# A helical minibinder on a bacterial STAS domain

The starting design was a 68-residue minibinder that laid three helices against its target, a bacterial STAS domain-containing protein.

Target: MSFKLENHENAKVVTVTESIFFDAVQDFDSAVQQAEEAGAKTVIIDLAGVEMICSSAITTIVKHHMSLQKSGNKLVIAGCNESVMKIMQLLGLNKLMTFADDLPAALKL

Starting binder: MTEEEFDKYIQAMAKKYDPDEVSDKFAKFMKKFLKSGISSDEDFEKFKEELYEFMEEHFDELEKKKKQ

The predicted pose of the binder on its target:
Amino acid sequence: MSFKLENHENAKVVTVTESIFFDAVQDFDSAVQQAEEAGAKTVIIDLAGVEMICSSAITTIVKHHMSLQKSGNKLVIAGCNESVMKIMQLLGLNKLMTFADDLPAALKL
Amino acid sequence: MTEEEFDKYIQAMAKKYDPDEVSDKFAKFMKKFLKSGISSDEDFEKFKEELYEFMEEHFDELEKKKKQ
Repeated sequence: MSFKLENHENAKVVTVTESIFFDAVQDFDSAVQQAEEAGAKTVIIDLAGVEMICSSAITTIVKHHMSLQKSGNKLVIAGCNESVMKIMQLLGLNKLMTFADDLPAALKL
Repeated sequence: MTEEEFDKYIQAMAKKYDPDEVSDKFAKFMKKFLKSGISSDEDFEKFKEELYEFMEEHFDELEKKKKQ
């Protein structure tokens, strides 16, 4: 199972257990959508287990960020490795979205 | 452009340039595109093509400045 949904006191956490590639992006999108529809104030996407990320997964993350923002809710991206973070920074997403070093840090937001 | 080709391009650019040098311009581009909405696979394909063209214009300019 590539994705895990967990309930925390003030957040829903989508943990990604494998690197996201083309075939898994729809399942990733559905997992984040479920967390969003559950009405969580904060949705956390934990990428600590992800070595590489494809562009379709990035645009999926951005889509849900925009949707959550419209609802007055928050999206936090946790645990990006150096390679993933450089890609996010190149695309300017570090200035548009909220990033945390790891899941514990994201949960304090 | 295939997603694999685009991903290789982005990874190469991330290794070649300091993201802090370009991120403000790309954040403005990304913000503008997000206001138009991304809801379909066709929207994502258009986004990737437009982003590629944007990056080519800006990285070509950065390369010219570095050759001084």

Helix 1 made hydrogen bonds to target S55 and S56. Helix 2 lay along a hydrophobic patch formed by target L90, L91, L93 and L96, with binder D24 forming a salt bridge to target K95. Helix 3 touched target T59, L90 and L91.

No binding was measured; every structure and effect described here is a computed prediction. Each round altered the working design, the best one up to that point.

## Helix 1 and the leucine patch

Round 1 changed I to R at position 10 and I to A at position 38, which appeared to compromise predicted binding. Binder I10 had rested on target I87, while I38 only grazed target K63. The variant could not be placed reliably, perhaps because arginine brought charge into a nonpolar contact.

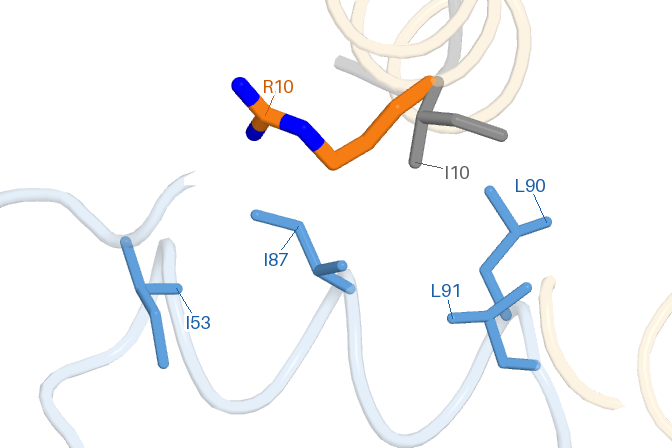
I to R at position 10 near target I87, L90 and L91, with the old side chain gray, the new one orange and target residues blue. The close-ups each come from a single predicted structure, whose polar contacts are dashed; the description keeps to bonds found in a majority of the models.

Round 2 tried F to L at position 6 and M to A at position 30, a pair predicted to be unfavorable. Binder F6 had met target S55, and M30 had covered target L93 and L96. No dependable pose emerged; the smaller side chains may have left gaps.

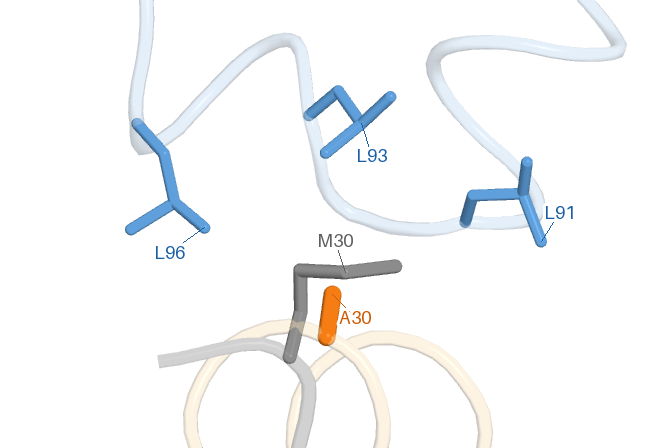
M to A at position 30, beside target L91, L93 and L96.

With I to V at position 10 and V to M at position 22, the round 3 variant was probably a weaker binder than the working design in the model. The original residues had touched target I87 and L90, respectively. Both replacements were hydrophobic, yet the pose became uncertain, suggesting that shape mattered too.

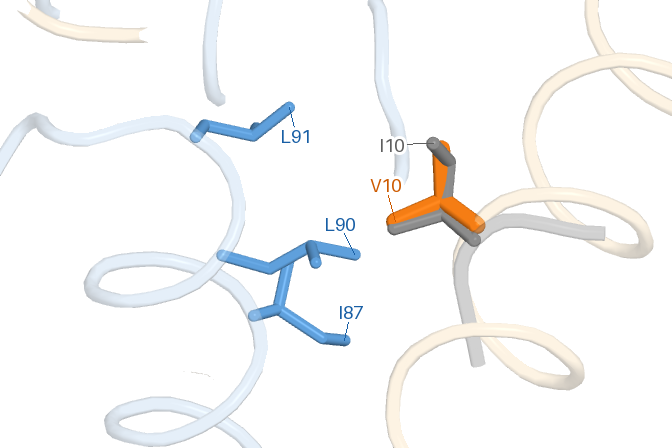
I to V at position 10, beside target I87, L90 and L91.

The round 4 variant, with E to F at position 4 and A to Q at position 14, was predicted to bind worse. Binder E4 had hardly reached target F22, whereas A14 sat against target K86 and I87. Glutamine may have needed more room, though there was no trustworthy pose to check.

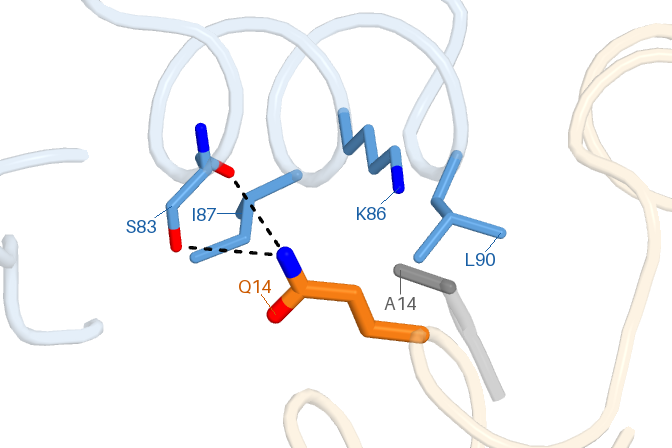
A to Q at position 14, near target K86, I87 and L90.

## The serine pair and the neighboring hydrophobic surface

Round 5 combined E to D at position 3, F to L at position 44 and M to R at position 55, and appeared to weaken modelled binding. Binder E3 had hydrogen-bonded to target S55 and S56, F44 had met target T59, and M55 had touched target L90. Arginine beside a leucine was one plausible cost, but the unresolved pose singled out no change.

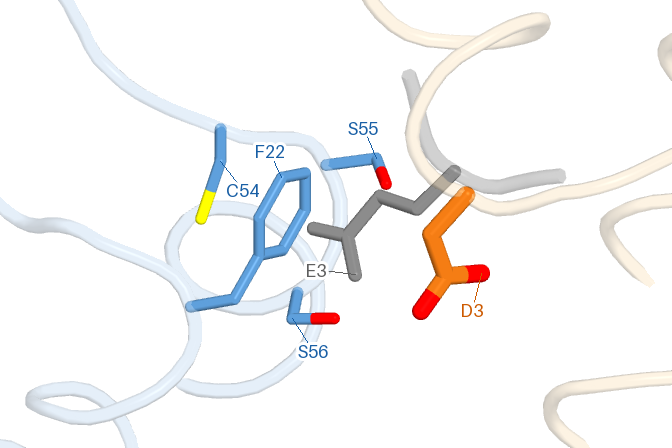
E to D at position 3, near target F22, S55 and S56.

In round 6, E to L at position 3, L to V at position 34 and F to L at position 44 seemed unfavorable in the prediction. Leucine could not make the side-chain hydrogen bonds of binder E3, and valine had less reach toward target V62 and M66 than binder L34. Again the binder found no convincing placement.

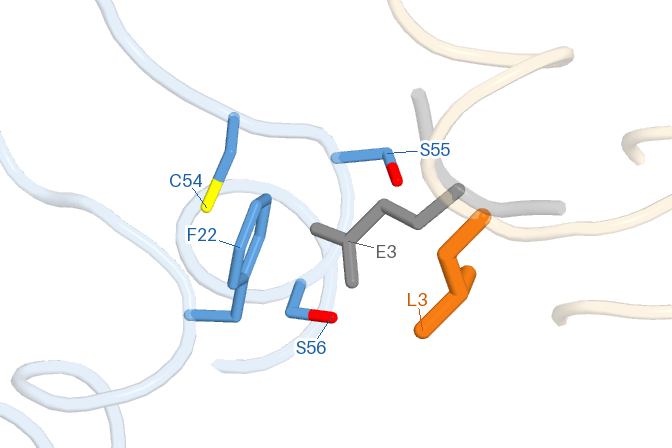
E to L at position 3, near target F22, S55 and S56.

Round 7 introduced F to I at position 26 and F to H at position 47, giving what the model rated as probably the weaker binder. Binder F26 had spanned target L90 and L91, while F47 brushed target T59. The pose was uncertain, possibly because isoleucine could not replace a broad ring across those leucines.

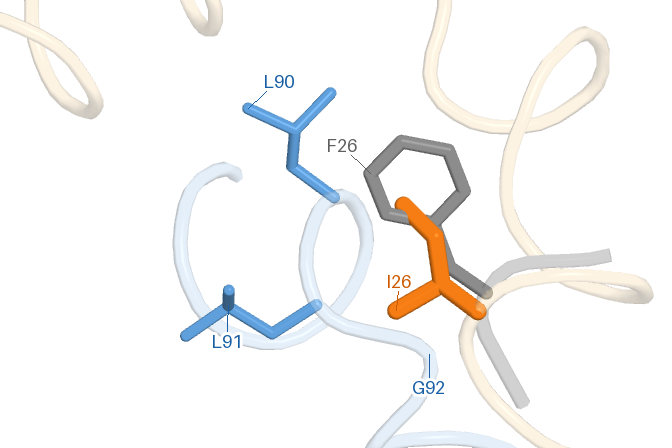
F to I at position 26, beside target L90, L91 and G92.

The round 8 variant carried D to L at position 7 and M to E at position 13, and was expected to bind worse. Binder D7 had hydrogen-bonded to target S55, including its backbone, and M13 lay just within reach of target L90. Losing that polar anchor could explain the lack of a reliable pose, as could the new charge.

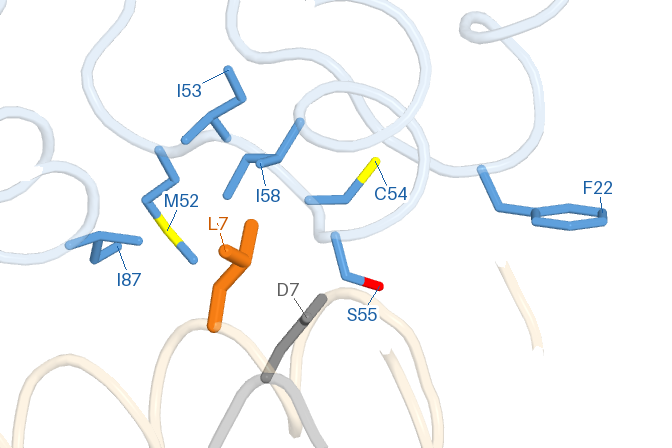
D to L at position 7, near target F22, C54 and S55.

Round 9 made the changes F to D at position 6, P to K at position 19, V to T at position 22 and F to P at position 26, which appeared to harm predicted binding. The old residues had contacted target S55, Q89, L90 and L91, and no firm pose remained. Nonpolar surface was lost, and proline may have distorted helix 2.

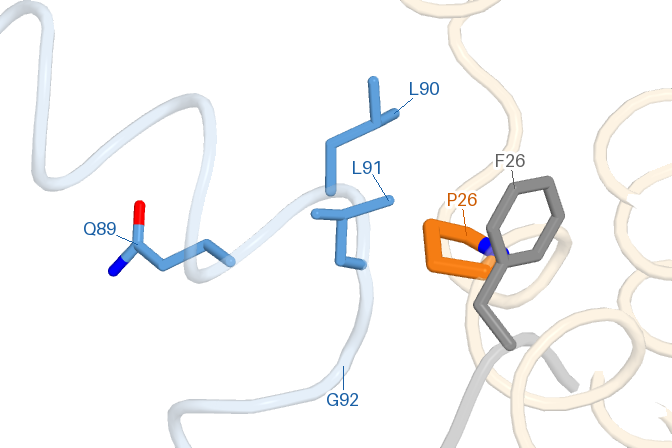
F to P at position 26 near target L90 and L91, with the variant laid onto the earlier design's pose.

## Along helix 2 and the loop after it

In round 10, M to F at position 30, K to L at position 48 and E to P at position 56 together seemed inconsequential for predicted binding. Binder F30 added target L91 to methionine's contacts, L48 met target T59, and P56 made no steady contact. Losses elsewhere, including binder L34 against target V62, may have offset the gains. The starting design stayed in place.

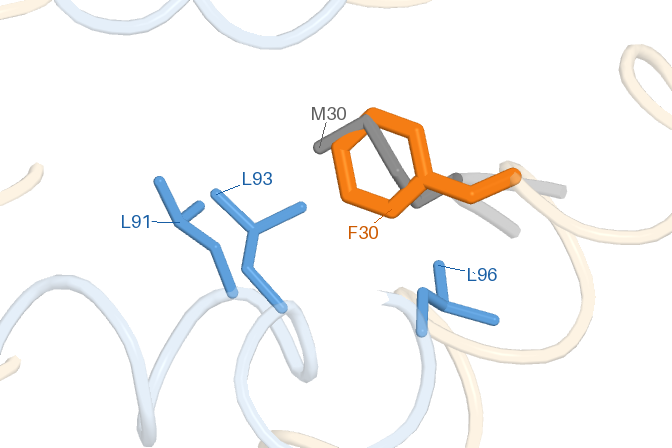
M to F at position 30, beside target L91, L93 and L96.

Round 11 paired E to S at position 3 with A to E at position 14, and the variant was probably the weaker binder by prediction. Serine had less reach toward target S55 and S56, and glutamate put bulk and charge beside target I87. Without a credible pose, neither explanation could be checked.

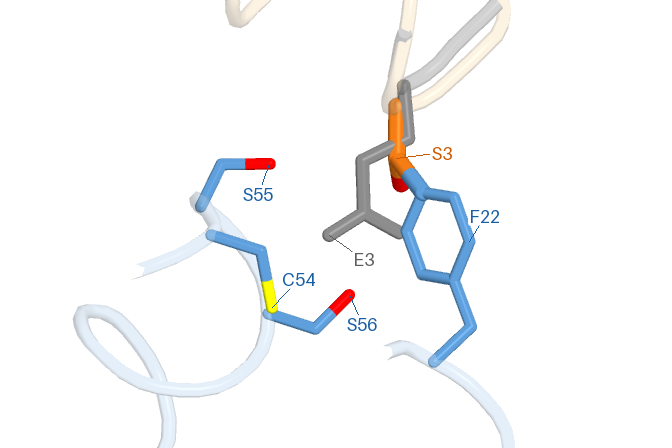
E to S at position 3, near target F22, S55 and S56.

The round 12 variant, with M to F at position 30 and S to D at position 39, was predicted to bind better and became the working design. Binder F30 kept target L93 and L96 and added V62 and L91. Binder S39 had lacked a steady partner, but D39 formed a salt bridge with target K70. Since F30 had also appeared in a neutral round, the ring could not be credited alone.

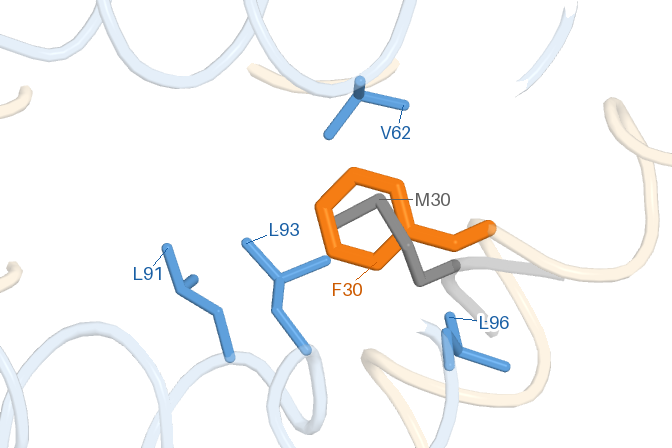
M to F at position 30, among target V62, L91, L93 and L96.

Round 13 changed E to D at position 3, F to Y at position 33, L to F at position 34 and I to V at position 38, which appeared to boost predicted binding. All were carried forward. Binder L34 had by then touched only target M66, whereas F34 also reached V62, H65, L96 and M97. That broad nonpolar contact was the likeliest contributor, since the other changes shed contacts: binder D3 kept just a hydrogen bond to target S56, Y33 eased off target M66, and V38 left target K63.

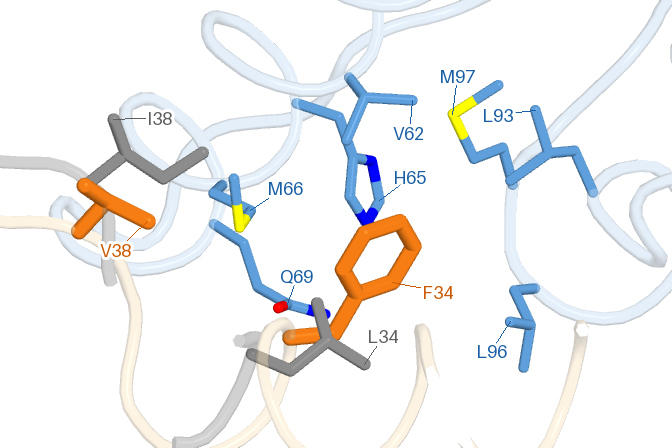
L to F at position 34 and I to V at position 38, near target V62, H65, M66, L96 and M97.

## The flanks of the leucine patch

In round 14, D to K at position 18 and M to A at position 55 seemed favorable to modelled binding, and both were kept. Binder K18 only skimmed target L90, where aspartate had made no steady contact, and A55 gave up methionine's faint touch on target L91. These contacts did not explain the gain.

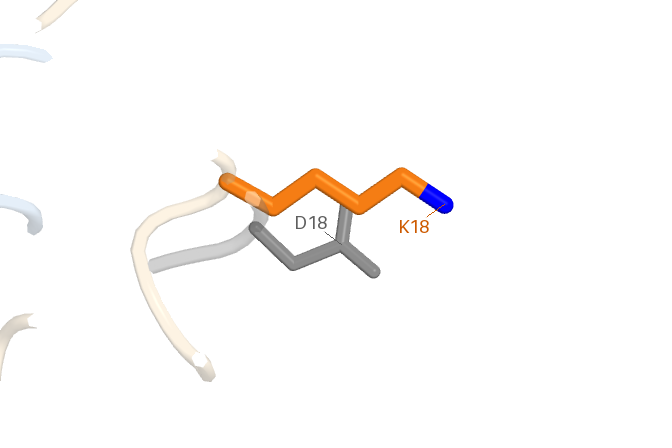
D to K at position 18, with no target residue close enough to be drawn.

Round 15 tried P to N at position 19 and F to I at position 44, and the variant was probably a far weaker binder, according to the model. Binder N19 lost proline's hold on target Q89 and L90, while I44 kept target K63 but lost T59. Both rings may have supplied packing that their replacements could not.

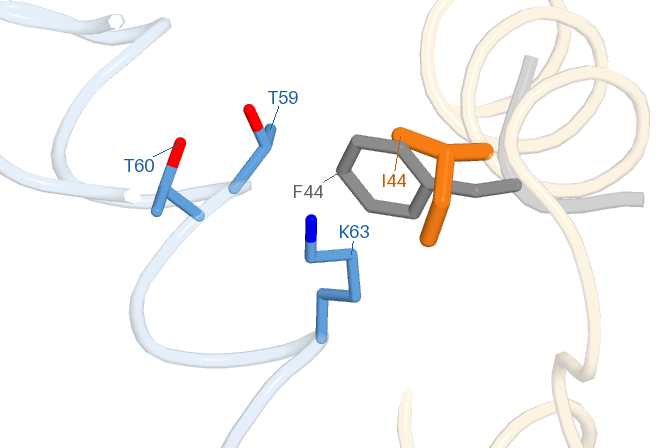
F to I at position 44, near target T59, T60 and K63.

The round 16 variant, with A to E at position 14, A to L at position 27 and F to W at position 44, was computed to bind worse. Binder E14 lay against target K86 but lost alanine's backbone hydrogen bond to it. Binder L27 pressed on target K95 and L96, which alanine had only grazed, and W44 retained target T59 and K63. The added bulk may have shifted the binder, since its P19 also left target Q89.

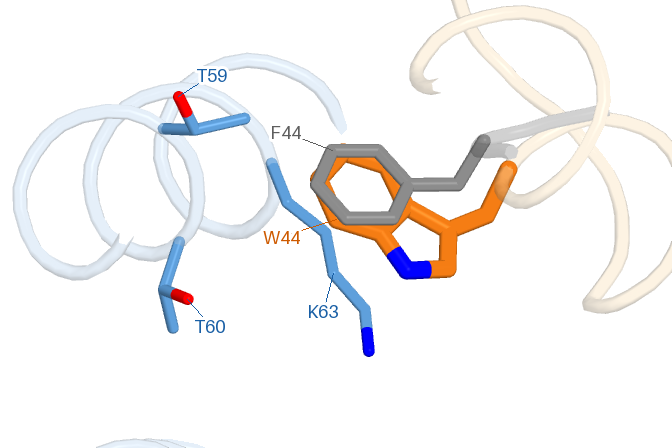
F to W at position 44, near target T59, T60 and K63.

Round 17 brought I to L at position 10, E to V at position 56 and H to V at position 58, which appeared to strengthen predicted binding. All were retained. Binder I10 had been only loosely touching target I87, L90 and L91, whereas L10 settled against L91. Leucine's shape may have fitted better, although the valines, neither in steady contact with the target, could have acted through the binder's fold.

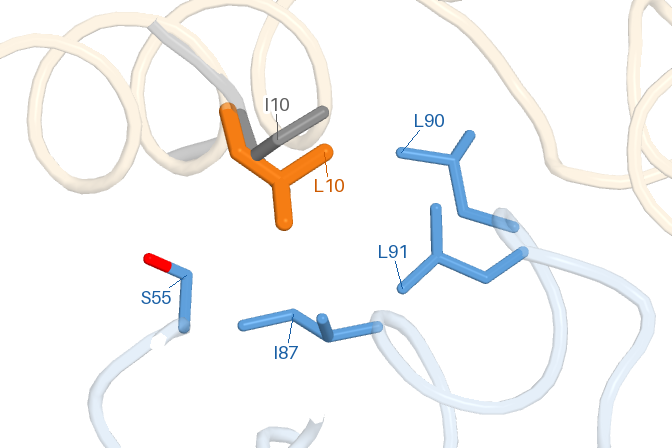
I to L at position 10, beside target I87, L90 and L91.

In round 18, P to W at position 19 and V to F at position 22 seemed highly unfavorable to predicted binding. Binder W19 kept target Q89 but lost L90, which binder F22 still touched. Hydrogen bonds from binder Q11 to the target I53 backbone and from binder S23 to target K95 disappeared, suggesting that the large rings unsettled the fit.

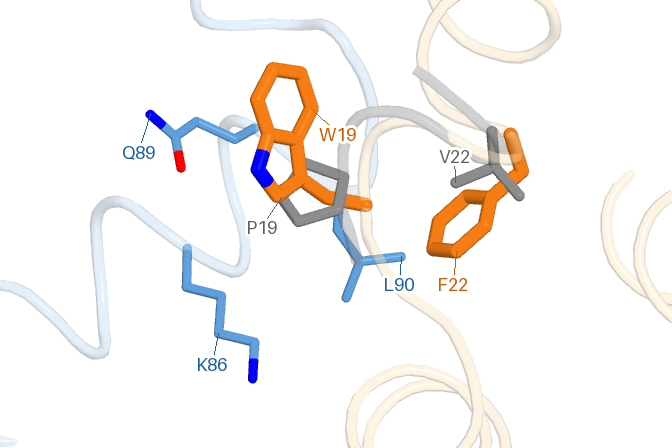
P to W at position 19 and V to F at position 22, near target K86, Q89 and L90.

## The whole interface

The best design overall came from round 17 and carried the changes of rounds 12, 13, 14 and 17. It was predicted to bind far better than the start, with a confidently modelled interface.

Final binder: MTDEEFDKYLQAMAKKYKPDEVSDKFAKFFKKYFKSGVDSDEDFEKFKEELYEFAVEVFDELEKKKKQ

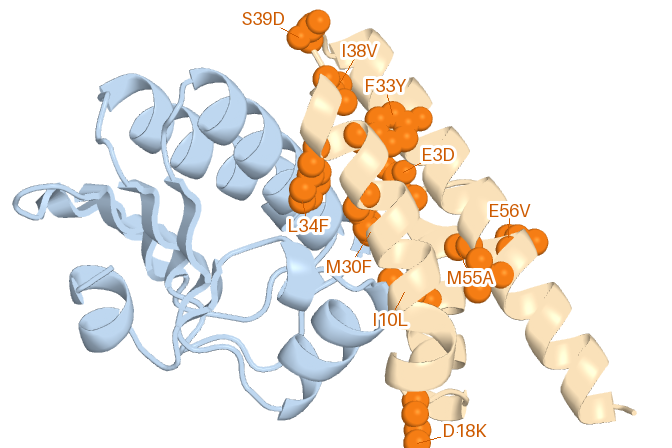
The final complex, with the target pale blue, the binder pale orange and side chains that differ from the start as orange spheres.

Because changes always came in groups, preferences at single positions remained inferences. The predictions favored a hydrophobic center, with binder L10, F26 and F30 on target L91, F34 across target V62, M66 and L96, and F44 on target T59 and K63. Around it they favored polar anchors: binder D7 at target S55, Q11 at the target I53 backbone, S23 and D24 at target K95, and D39 at target K70.

Beside target K86 to L90, the predictions favored compact binder residues, namely A14, P19 and V22. They argued against adding bulk there, putting charge or a shorter side chain at binder position 10, replacing binder F26 or F44, and making binder position 7 hydrophobic.